An asparagine on one helix of the target, a winged helix DNA-binding protein from Pseudonocardia, lay where several side chains of an antibody's heavy chain converged. The antibody was an Fv, and its light chain covered a neighbouring hydrophobic patch edged with basic residues. None of its variants was made or assayed, so all structures and binding effects described here were computed.

The target sequence was: MSTKADNRLAEFLRRVVAGGNDAAPVDVIFGSDTENEVQRSAARNFASSVRDMGYVEPAGGTGDDLQRVRVTAQGREWLGEYDAREPTLHPRFSS

The starting Fv was: VH: QVQLVQSGAEVKKPGASVKVSCKASGYTFTEYWMHWVRQAPGQGLEWMGRIDPESGDTKYAPRLQDRVTMTRDTSTSTVYMELSSLRSEDTAVYYCARLIVFQANYWGQGTTVTVSS VL: DVVMTQSPLSLPVTLGQPASISCKSSQSLYFEFFGDLLNWFQQRPGQSPRRLIYEADDRDSGVPDRFSGSGSGTDFTLKISRVEAEDVGVYYCMQDFQEPLTFGQGTRLEIK

Backbone model:
């Protein structure tokens, strides 16, 4: 997986956790609802990919779709490894 | 292993309709849009539209909107593209494709449609 | 509609030499989080298209590293560092920033 892909995954997982570990992927990625159907589809597909890696799962008790997700223990572990692997030349801004 | 397998070649007369099928396997059919792209002989690629297999929602290229219909059958993991009022300029190879921004793309083998009088 | 303009349309290249193909979009393809939504496809004679590059500069799995993409916003480039015989075919850029999805006209790469 590319460095760009890892940075994107880490940012996504952080945003979900920051939202109380229960968030809609569309909102996490775009900051607000988008009217662009391609962008909504891309967010859904990205979340599916992250679920397939084991890093998120459906949140709440309503169905098994990915309208809302939470980060799994495996996802938090991956993010911890990512943060340790990239102790940047200067600290990243805390968020 | 992801596969997109299309129906066989078609020969049609002007004014007729053609319906091409694309059977998907190796992934969860309803999670990804399916696109249709055509290519006239010696020409470039033209996006025709897409269908969301989960909802059945479609979006078509404006040039074709009046003549194209896309449907799906989730029980057979198959999408269909129907093009009506065929003209000679509709002679092309028609492809189904799973086009995803950050994941592997898959293309069907193509279906040749020949429209001739 | 986003218009995609490729140049050159015909590209004869000597084996082992570099090749460069330009693609320009009529509007920015940049989107936050996903980057520049610009793709490069290769179509070998008699085959279905194959994606080489997505998000302007990310190679698909199995694509040789002699292929590279660059650019941002509206100006994008595909480079082949050393052309091989198997690279013969037509190359298309495509935007998946918005519907309708649109392709460039294609660049036919031939060995001279």
């Amino acid at each position: 997986m590319s460095t760009k892909a890892d940075n994107r995954l880490a940012e996504f997982l952080r945003r979900v956790v920051a939202g109380g570990n229960d968030a809609a992927p569309v909102d996490v990625i775009f900051g607000s609802d988008t009217e662009n159907e391609v962008q909504r589809s891309a967010a859904r597909n990205f979340a599916s990919s992250v679920r397939d890696m084991g890093y998120v799962e459906p949140a709440g008790g309503t169905g098994d779709d990915l309208q809302r997700v939470r980060v799994t223990a495996q996802g938090r572990e991956w993010l911890g490894e990512y943060d340790a692997r990239e102790p940047t030349l200067h600290p990243r801004f805390s968020s | 292993q992801v596969q997109l397998v299309q129906s066989g070649a078609e020969v049609k007369k002007p004014g007729a309709s053609v319906k091409v099928s694309c059977k998907a396997s190796g992934y969860t059919f309803t999670e990804y849009w399916m696109h249709w792209v055509r290519q006239a002989p010696g020409q470039g690629l033209e996006w025709m539209g897409r269908i969301d297999p989960e909802s059945g929602d479609t979006k078509y290229a404006p040039r074709l909107q009046d003549r194209v219909t896309m449907t799906r059958d989730t029980s057979t993991s198959t999408v269909y593209m129907e093009l009506s009022s065929l003209r000679s300029e509709d002679t092309a190879v028609y492809y189904c494709a799973r086009l995803i921004v950050f994941q592997a793309n898959y293309w069907g083998q193509g279906t040749t449609v020949t429209v001739s009088s | 509609d986003v218009v995609m303009t490729q140049s050159p349309l015909s590209l004869p290249v000597t084996l082992g030499q570099p090749a460069s193909i330009s693609c320009k979009s009529s509007q920015s393809l940049y989107f936050e989080f996903f980057g520049d939504l610009l793709n490069w496809f290769q179509q070998r004679p008699g085959q279905s298209p194959r994606r080489l590059i997505y998000e302007a500069d990310d190679r698909d799995s199995g694509v040789p590293d002699r292929f590279s993409g660059s650019g941002s916003g509206t100006d994008f480039t595909l480079k082949i560092s050393r052309v091989e015989a198997e690279d013969v075919g037509v190359y298309y850029c495509m935007q998946d920033f918005q519907e309708p999805l649109t392709f460039g006209q294609g660049t036919r790469l031939e060995i001279k």

Numbering ran sequentially along each chain and followed no antibody scheme. Below, binder residues carry the label VH or VL, and unlabelled residues belong to the target.

In the starting model, the asparagine, N45, met VH Y32, VH I100, VH F102 and VH Q103. VL F33 and VL F34 lay over the patch formed by F12, I29, F30, A42 and F46, while acidic residues from both chains paired with K4, R8, R44 and R51. Each mutant was built on the best design so far, called the incumbent, and compared with it.

The first mutation, VH I100V, shortened a CDR-H3 isoleucine that rested against N45. Relative to the starting design, predicted affinity was raised. The valine still met N45, but its surroundings shifted. Hydrogen bonds formed from the VH E31 backbone to N45 and from VH Q103 to S49, and VH F102 moved from N45 to R8. VL F34 lost contact with F46, and VL E55 lost its backbone hydrogen bond to K4. The smaller side chain may have let the heavy chain settle better against the helix. This mutant became the incumbent.

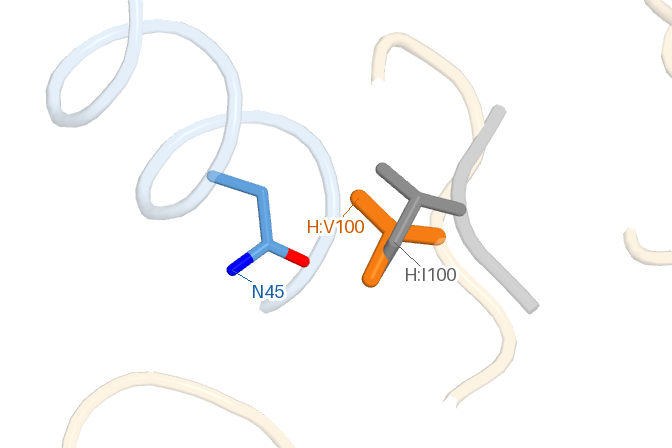
VH I100V beside N45, with the old side chain in gray, the new one in orange and the target in blue. Throughout, dashed lines are the polar contacts of just the one model drawn; the discussion ignores those that don't recur across predictions.

VH S55D put a charge on a CDR-H2 position that had no lasting contact with the target. In a word, the predicted effect was neutral. The aspartate found no partner either, and the hydrogen bond from VH Q103 to S49 disappeared. An unpaired acid apparently offered little, and the serine was kept.

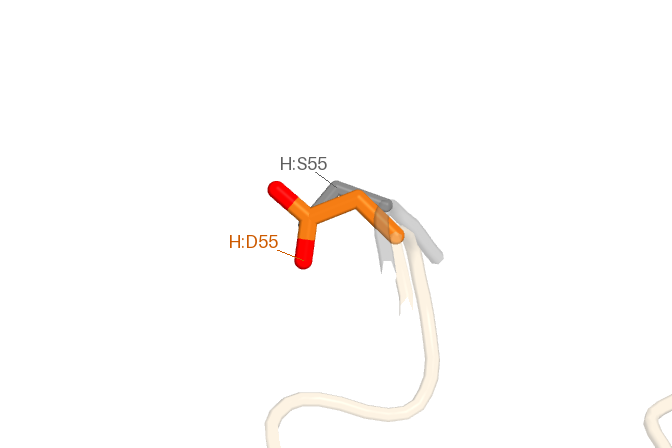
VH S55D, with no target residue near enough to be drawn.

VH Y32A removed the CDR-H1 ring that lay against N45. Under this mutation, the modelled interface became weaker. Alanine only grazed N45, and VH E31 lost its backbone hydrogen bond to that residue while gaining a hydrogen bond to S48. A methyl group probably could not replace the broad surface that a ring offers to a flat amide.

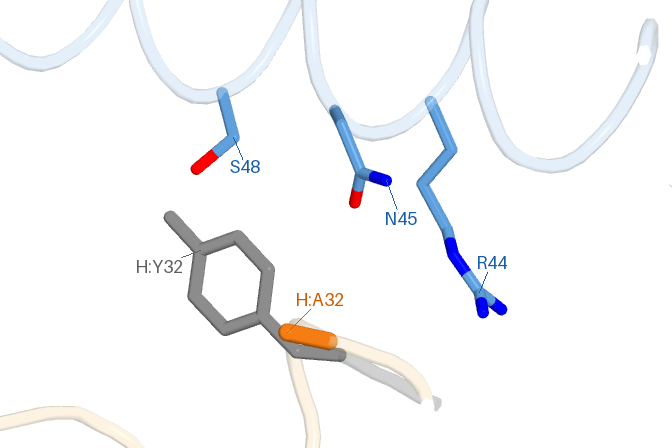
VH Y32A with target residues R44, N45 and S48.

VH Y32F took only the hydroxyl from the same tyrosine beside N45. This mutant was predicted to associate with the target about as readily as the incumbent. Phenylalanine preserved the packing on N45, amid some exchange of hydrogen bonds elsewhere. Read alongside the alanine result, this suggested that the ring mattered more than its hydroxyl. The incumbent kept its tyrosine.

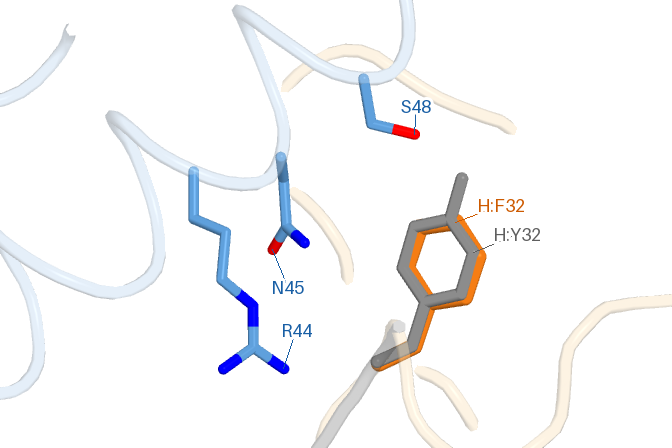
VH Y32F with target residues R44, N45 and S48.

VH E31D shortened a CDR-H1 glutamate that formed a salt bridge with R51 and hydrogen-bonded through its backbone to N45. The prediction marked it as a worse binder. Yet the aspartate kept both interactions and added hydrogen bonds to R44 and S48, so the contacts did not explain the loss. A longer list of interactions was no guarantee of a better design.

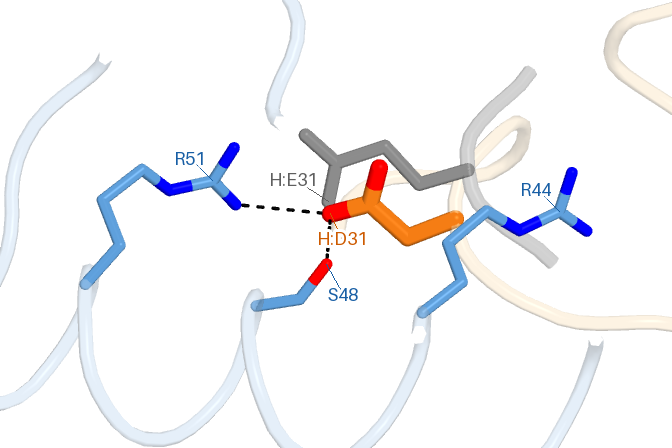
VH E31D with target residues R44, S48 and R51.

VH T30I replaced a CDR-H1 threonine that only brushed R44. The variant was expected to keep the affinity of the incumbent. Isoleucine made no persistent contact, so its added hydrophobic surface presumably had nothing to bury against. It was not carried forward.

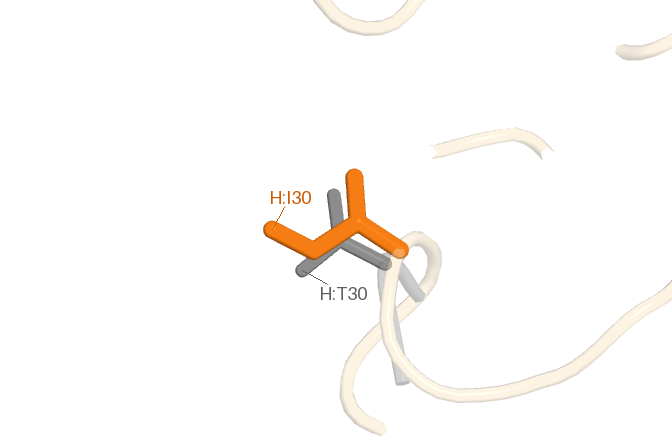
VH T30I, with no target residue close enough to show.

VH T30V exchanged the same threonine, at the fringe of R44, for a nonpolar residue of similar shape. Relative to the incumbent, computed affinity was neither raised nor lowered. Valine also failed to engage the target and was set aside. Together, the two substitutions suggested that this position contributed little to the interface.

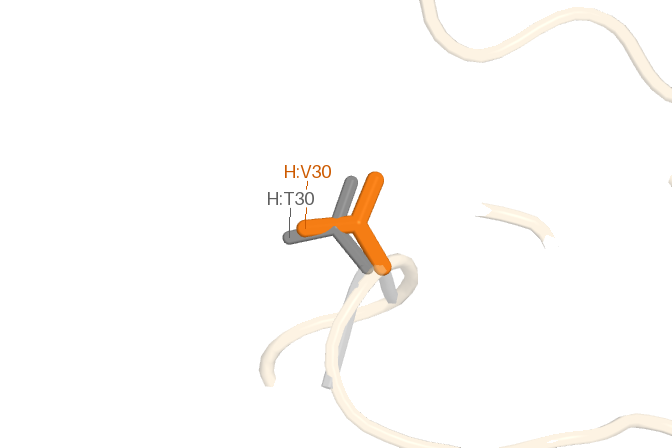
VH T30V, with no target residue within drawing range.

VH W33Q put a flexible amide in place of the CDR-H1 indole that covered E37, V38 and S41. The predicted result was, in short, neutral. Glutamine gave up that packing but hydrogen-bonded to E37. Meanwhile VH V101 reached A42, VL F34 regained F46, and VH F102 returned from R8 to N45. These adjustments may have offset the missing ring, but with no net gain the tryptophan stayed.

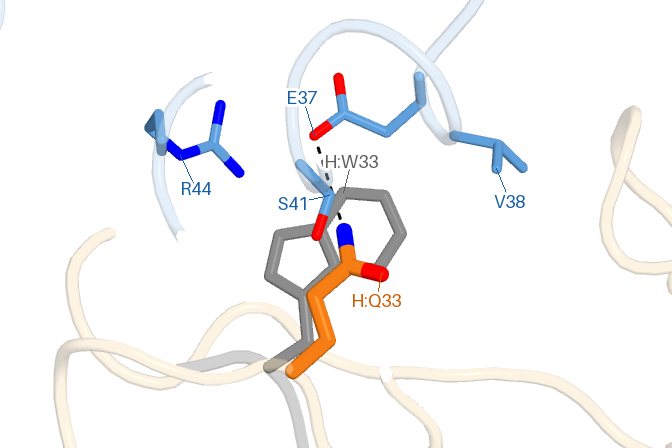
VH W33Q with target residues E37, V38, S41 and R44.

VL F34R introduced a positive charge where a CDR-L1 phenylalanine nestled against I29, F30 and A42. With this mutation, the predicted interface became far weaker. The mutant could not be placed reliably on the target, so no new contacts could be assigned. A likely cause was the cost of burying a charged group in a nonpolar patch, with the like-charged R8 close by.

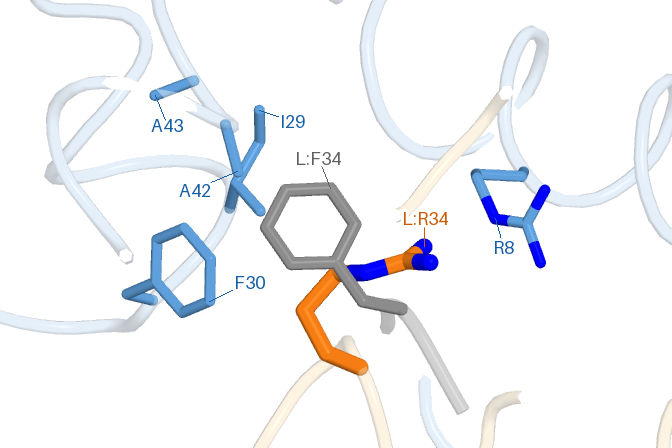
VL F34R with target residues R8, I29, F30, A42 and A43.

VL F33Y added a hydroxyl to the adjacent phenylalanine, which contacted R8, E11, F12, I29 and F46 and made a backbone hydrogen bond to R8. The mutant was predicted to associate less readily than the incumbent. Tyrosine hydrogen-bonded to the backbones of R8 and F12 and lay against R8, R15 and I29, but no longer packed with E11, F12 or F46. Satisfying the hydroxyl seemed to draw the ring away from its aromatic partners.

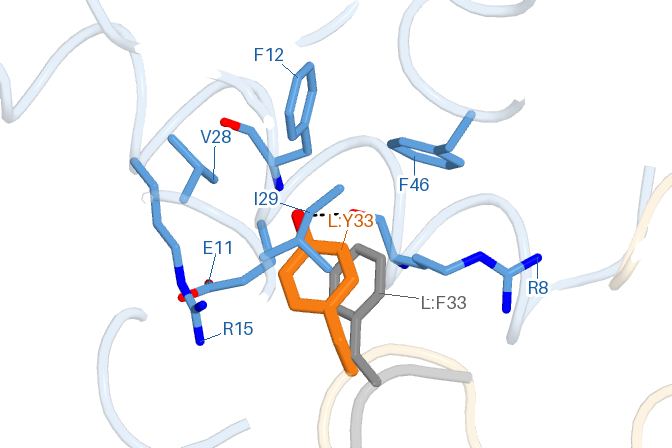
VL F33Y among target residues including R8, F12, R15, I29 and F46.

VL F31D swapped a CDR-L1 phenylalanine that leaned on Q39 for a small acid. The computation marked it as a better binder. Aspartate made only glancing contact with F30, Q39 and R92, while VL F34 recovered its packing on F46 and VH F102 left R8. An acid may have suited this polar edge near R92, or the smaller residue may have let VL F34 seat more fully. The new incumbent carried VH I100V and VL F31D.

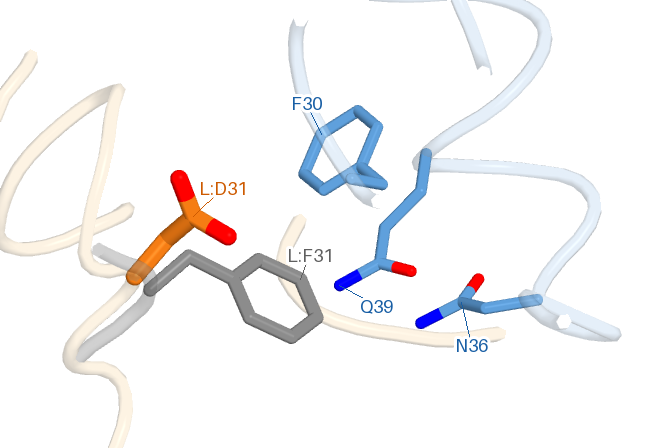
VL F31D with target residues F30, N36 and Q39.

VL F33Y was then made in this background, where the phenylalanine contacted R8, F12, I29 and F46 and its backbone hydrogen-bonded to R8 and R92. The variant was again expected to lose affinity. Tyrosine bonded to the R8 backbone and packed with R8, I29 and F93, and VL D31 gained a hydrogen bond to Q39. Packing on F12 and F46 had now vanished in both backgrounds, which strengthened the inference that this pocket preferred a ring with no polar tip.

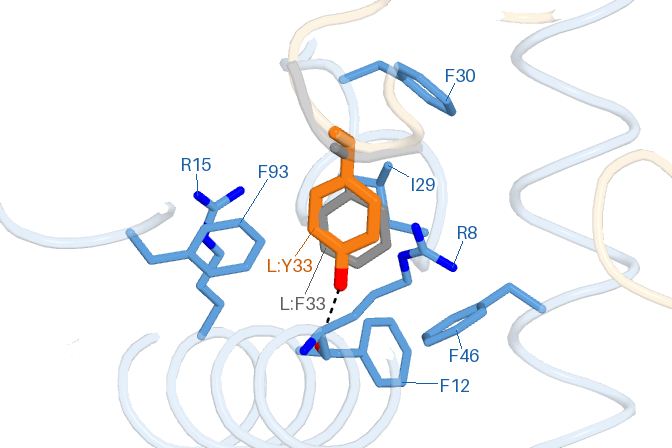
VL F33Y among target residues including R8, F12, I29, F46 and F93.

VL G35N added a side chain to a CDR-L1 glycine that scarcely reached R92. Compared with the incumbent, predicted affinity was lowered. Asparagine settled against K4, and VL E55 regained its backbone hydrogen bond to that lysine, so the contacts did not account for the result. Glycine can adopt backbone angles that strain other residues, and the loop may have needed that freedom.

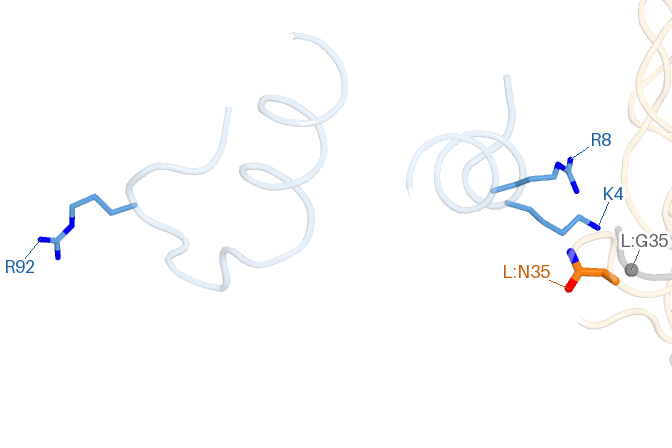
VL G35N with target residues K4, R8 and R92.

VH Y32L placed a branched aliphatic side chain where the tyrosine met N45. In a word, the prediction was worse. Leucine still packed against N45, but the VH E31 backbone bond to that residue was lost, as it had been with alanine, and VH W33 slipped off V38. New contacts from VH F102 to R8 and from VH Q103 to S48 evidently did not compensate. The three substitutions at this position pointed to a need for a flat aromatic ring, which hydrophobicity alone could not meet.

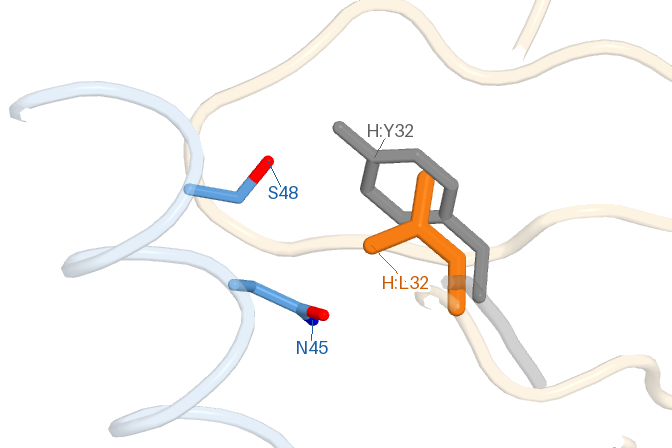
VH Y32L with target residues N45 and S48.

VL E32R reversed the charge of a CDR-L1 glutamate that lightly touched R92. Under this mutation, the computed interface weakened. The arginine merely skimmed F30, and no other contacts changed. Because charges act beyond contact distance, replacing an attraction to R92 with a repulsion was a plausible cause.

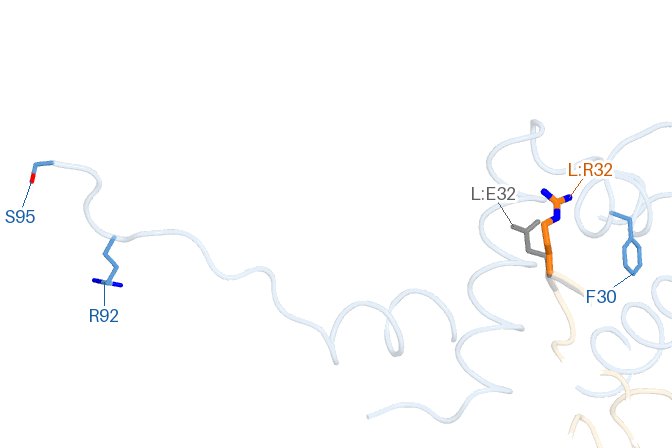
VL E32R with target residues F30, R92 and S95.

VH F102V cut back a CDR-H3 phenylalanine that lay against N45 and F46. This mutant was predicted to associate more readily than the incumbent. Valine only grazed R8, and the sole gain elsewhere was packing of VL E55 against K4, so the contacts offered little explanation. The ring had changed partners from one model to another and may never have fitted comfortably. The mutation joined VH I100V and VL F31D in the incumbent.

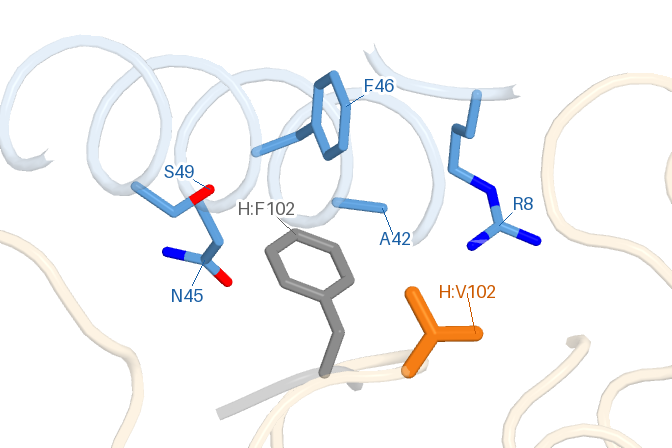
VH F102V with target residues R8, A42, N45, F46 and S49.

VH E54Y replaced a CDR-H2 glutamate that formed a salt bridge with R44. The prediction marked it as a neutral change. Tyrosine lost the bridge and made only faint contact with R44 and D65, while the VL E32 backbone gained a hydrogen bond to R92. VH D52 also paired with R44, which may have made a second acid dispensable. The glutamate was retained.

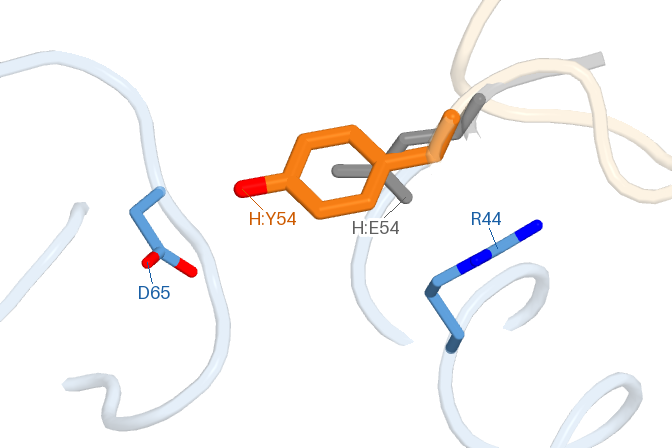
VH E54Y with target residues R44 and D65.

The best design overall combined VH I100V/F102V with VL F31D. It was predicted to bind far better than the starting Fv, and its interface was modelled with confidence.

Its sequence was: VH: QVQLVQSGAEVKKPGASVKVSCKASGYTFTEYWMHWVRQAPGQGLEWMGRIDPESGDTKYAPRLQDRVTMTRDTSTSTVYMELSSLRSEDTAVYYCARLVVVQANYWGQGTTVTVSS VL: DVVMTQSPLSLPVTLGQPASISCKSSQSLYDEFFGDLLNWFQQRPGQSPRRLIYEADDRDSGVPDRFSGSGSGTDFTLKISRVEAEDVGVYYCMQDFQEPLTFGQGTRLEIK

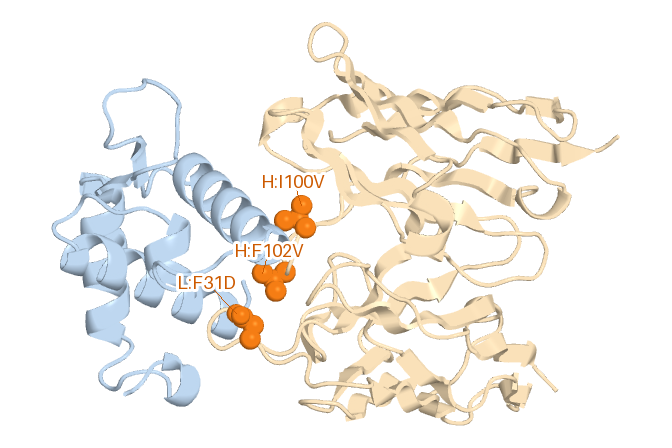
The whole final complex, with the target in pale blue, the binder in pale orange and the side chains of VH I100V/F102V and VL F31D as orange spheres.

Taken together, the predictions favored a binder anchored by phenylalanines at VL 33 and VL 34, covering F12, I29, F30, A42 and F46 beside R8, and by tyrosine or phenylalanine at VH 32 against N45. Acids faced the basic rim. VH E31, where glutamate was preferred to aspartate, paired with R51, and VH D52 paired with R44. VL E55, VL D57 and VL D58 gathered at K4, although these and VH D52 were never varied. Around the anchors, smaller residues were favored: valine at VH 100 and VH 102, aspartate at VL 31 and glycine at VL 35. VH positions 30, 33, 54 and 55 tolerated the substitutions tried without benefiting from them. The predictions argued against arginine at VL 32 and especially VL 34, a hydroxyl on the ring at VL 33, asparagine at VL 35, and loss of the aromatic ring at VH 32.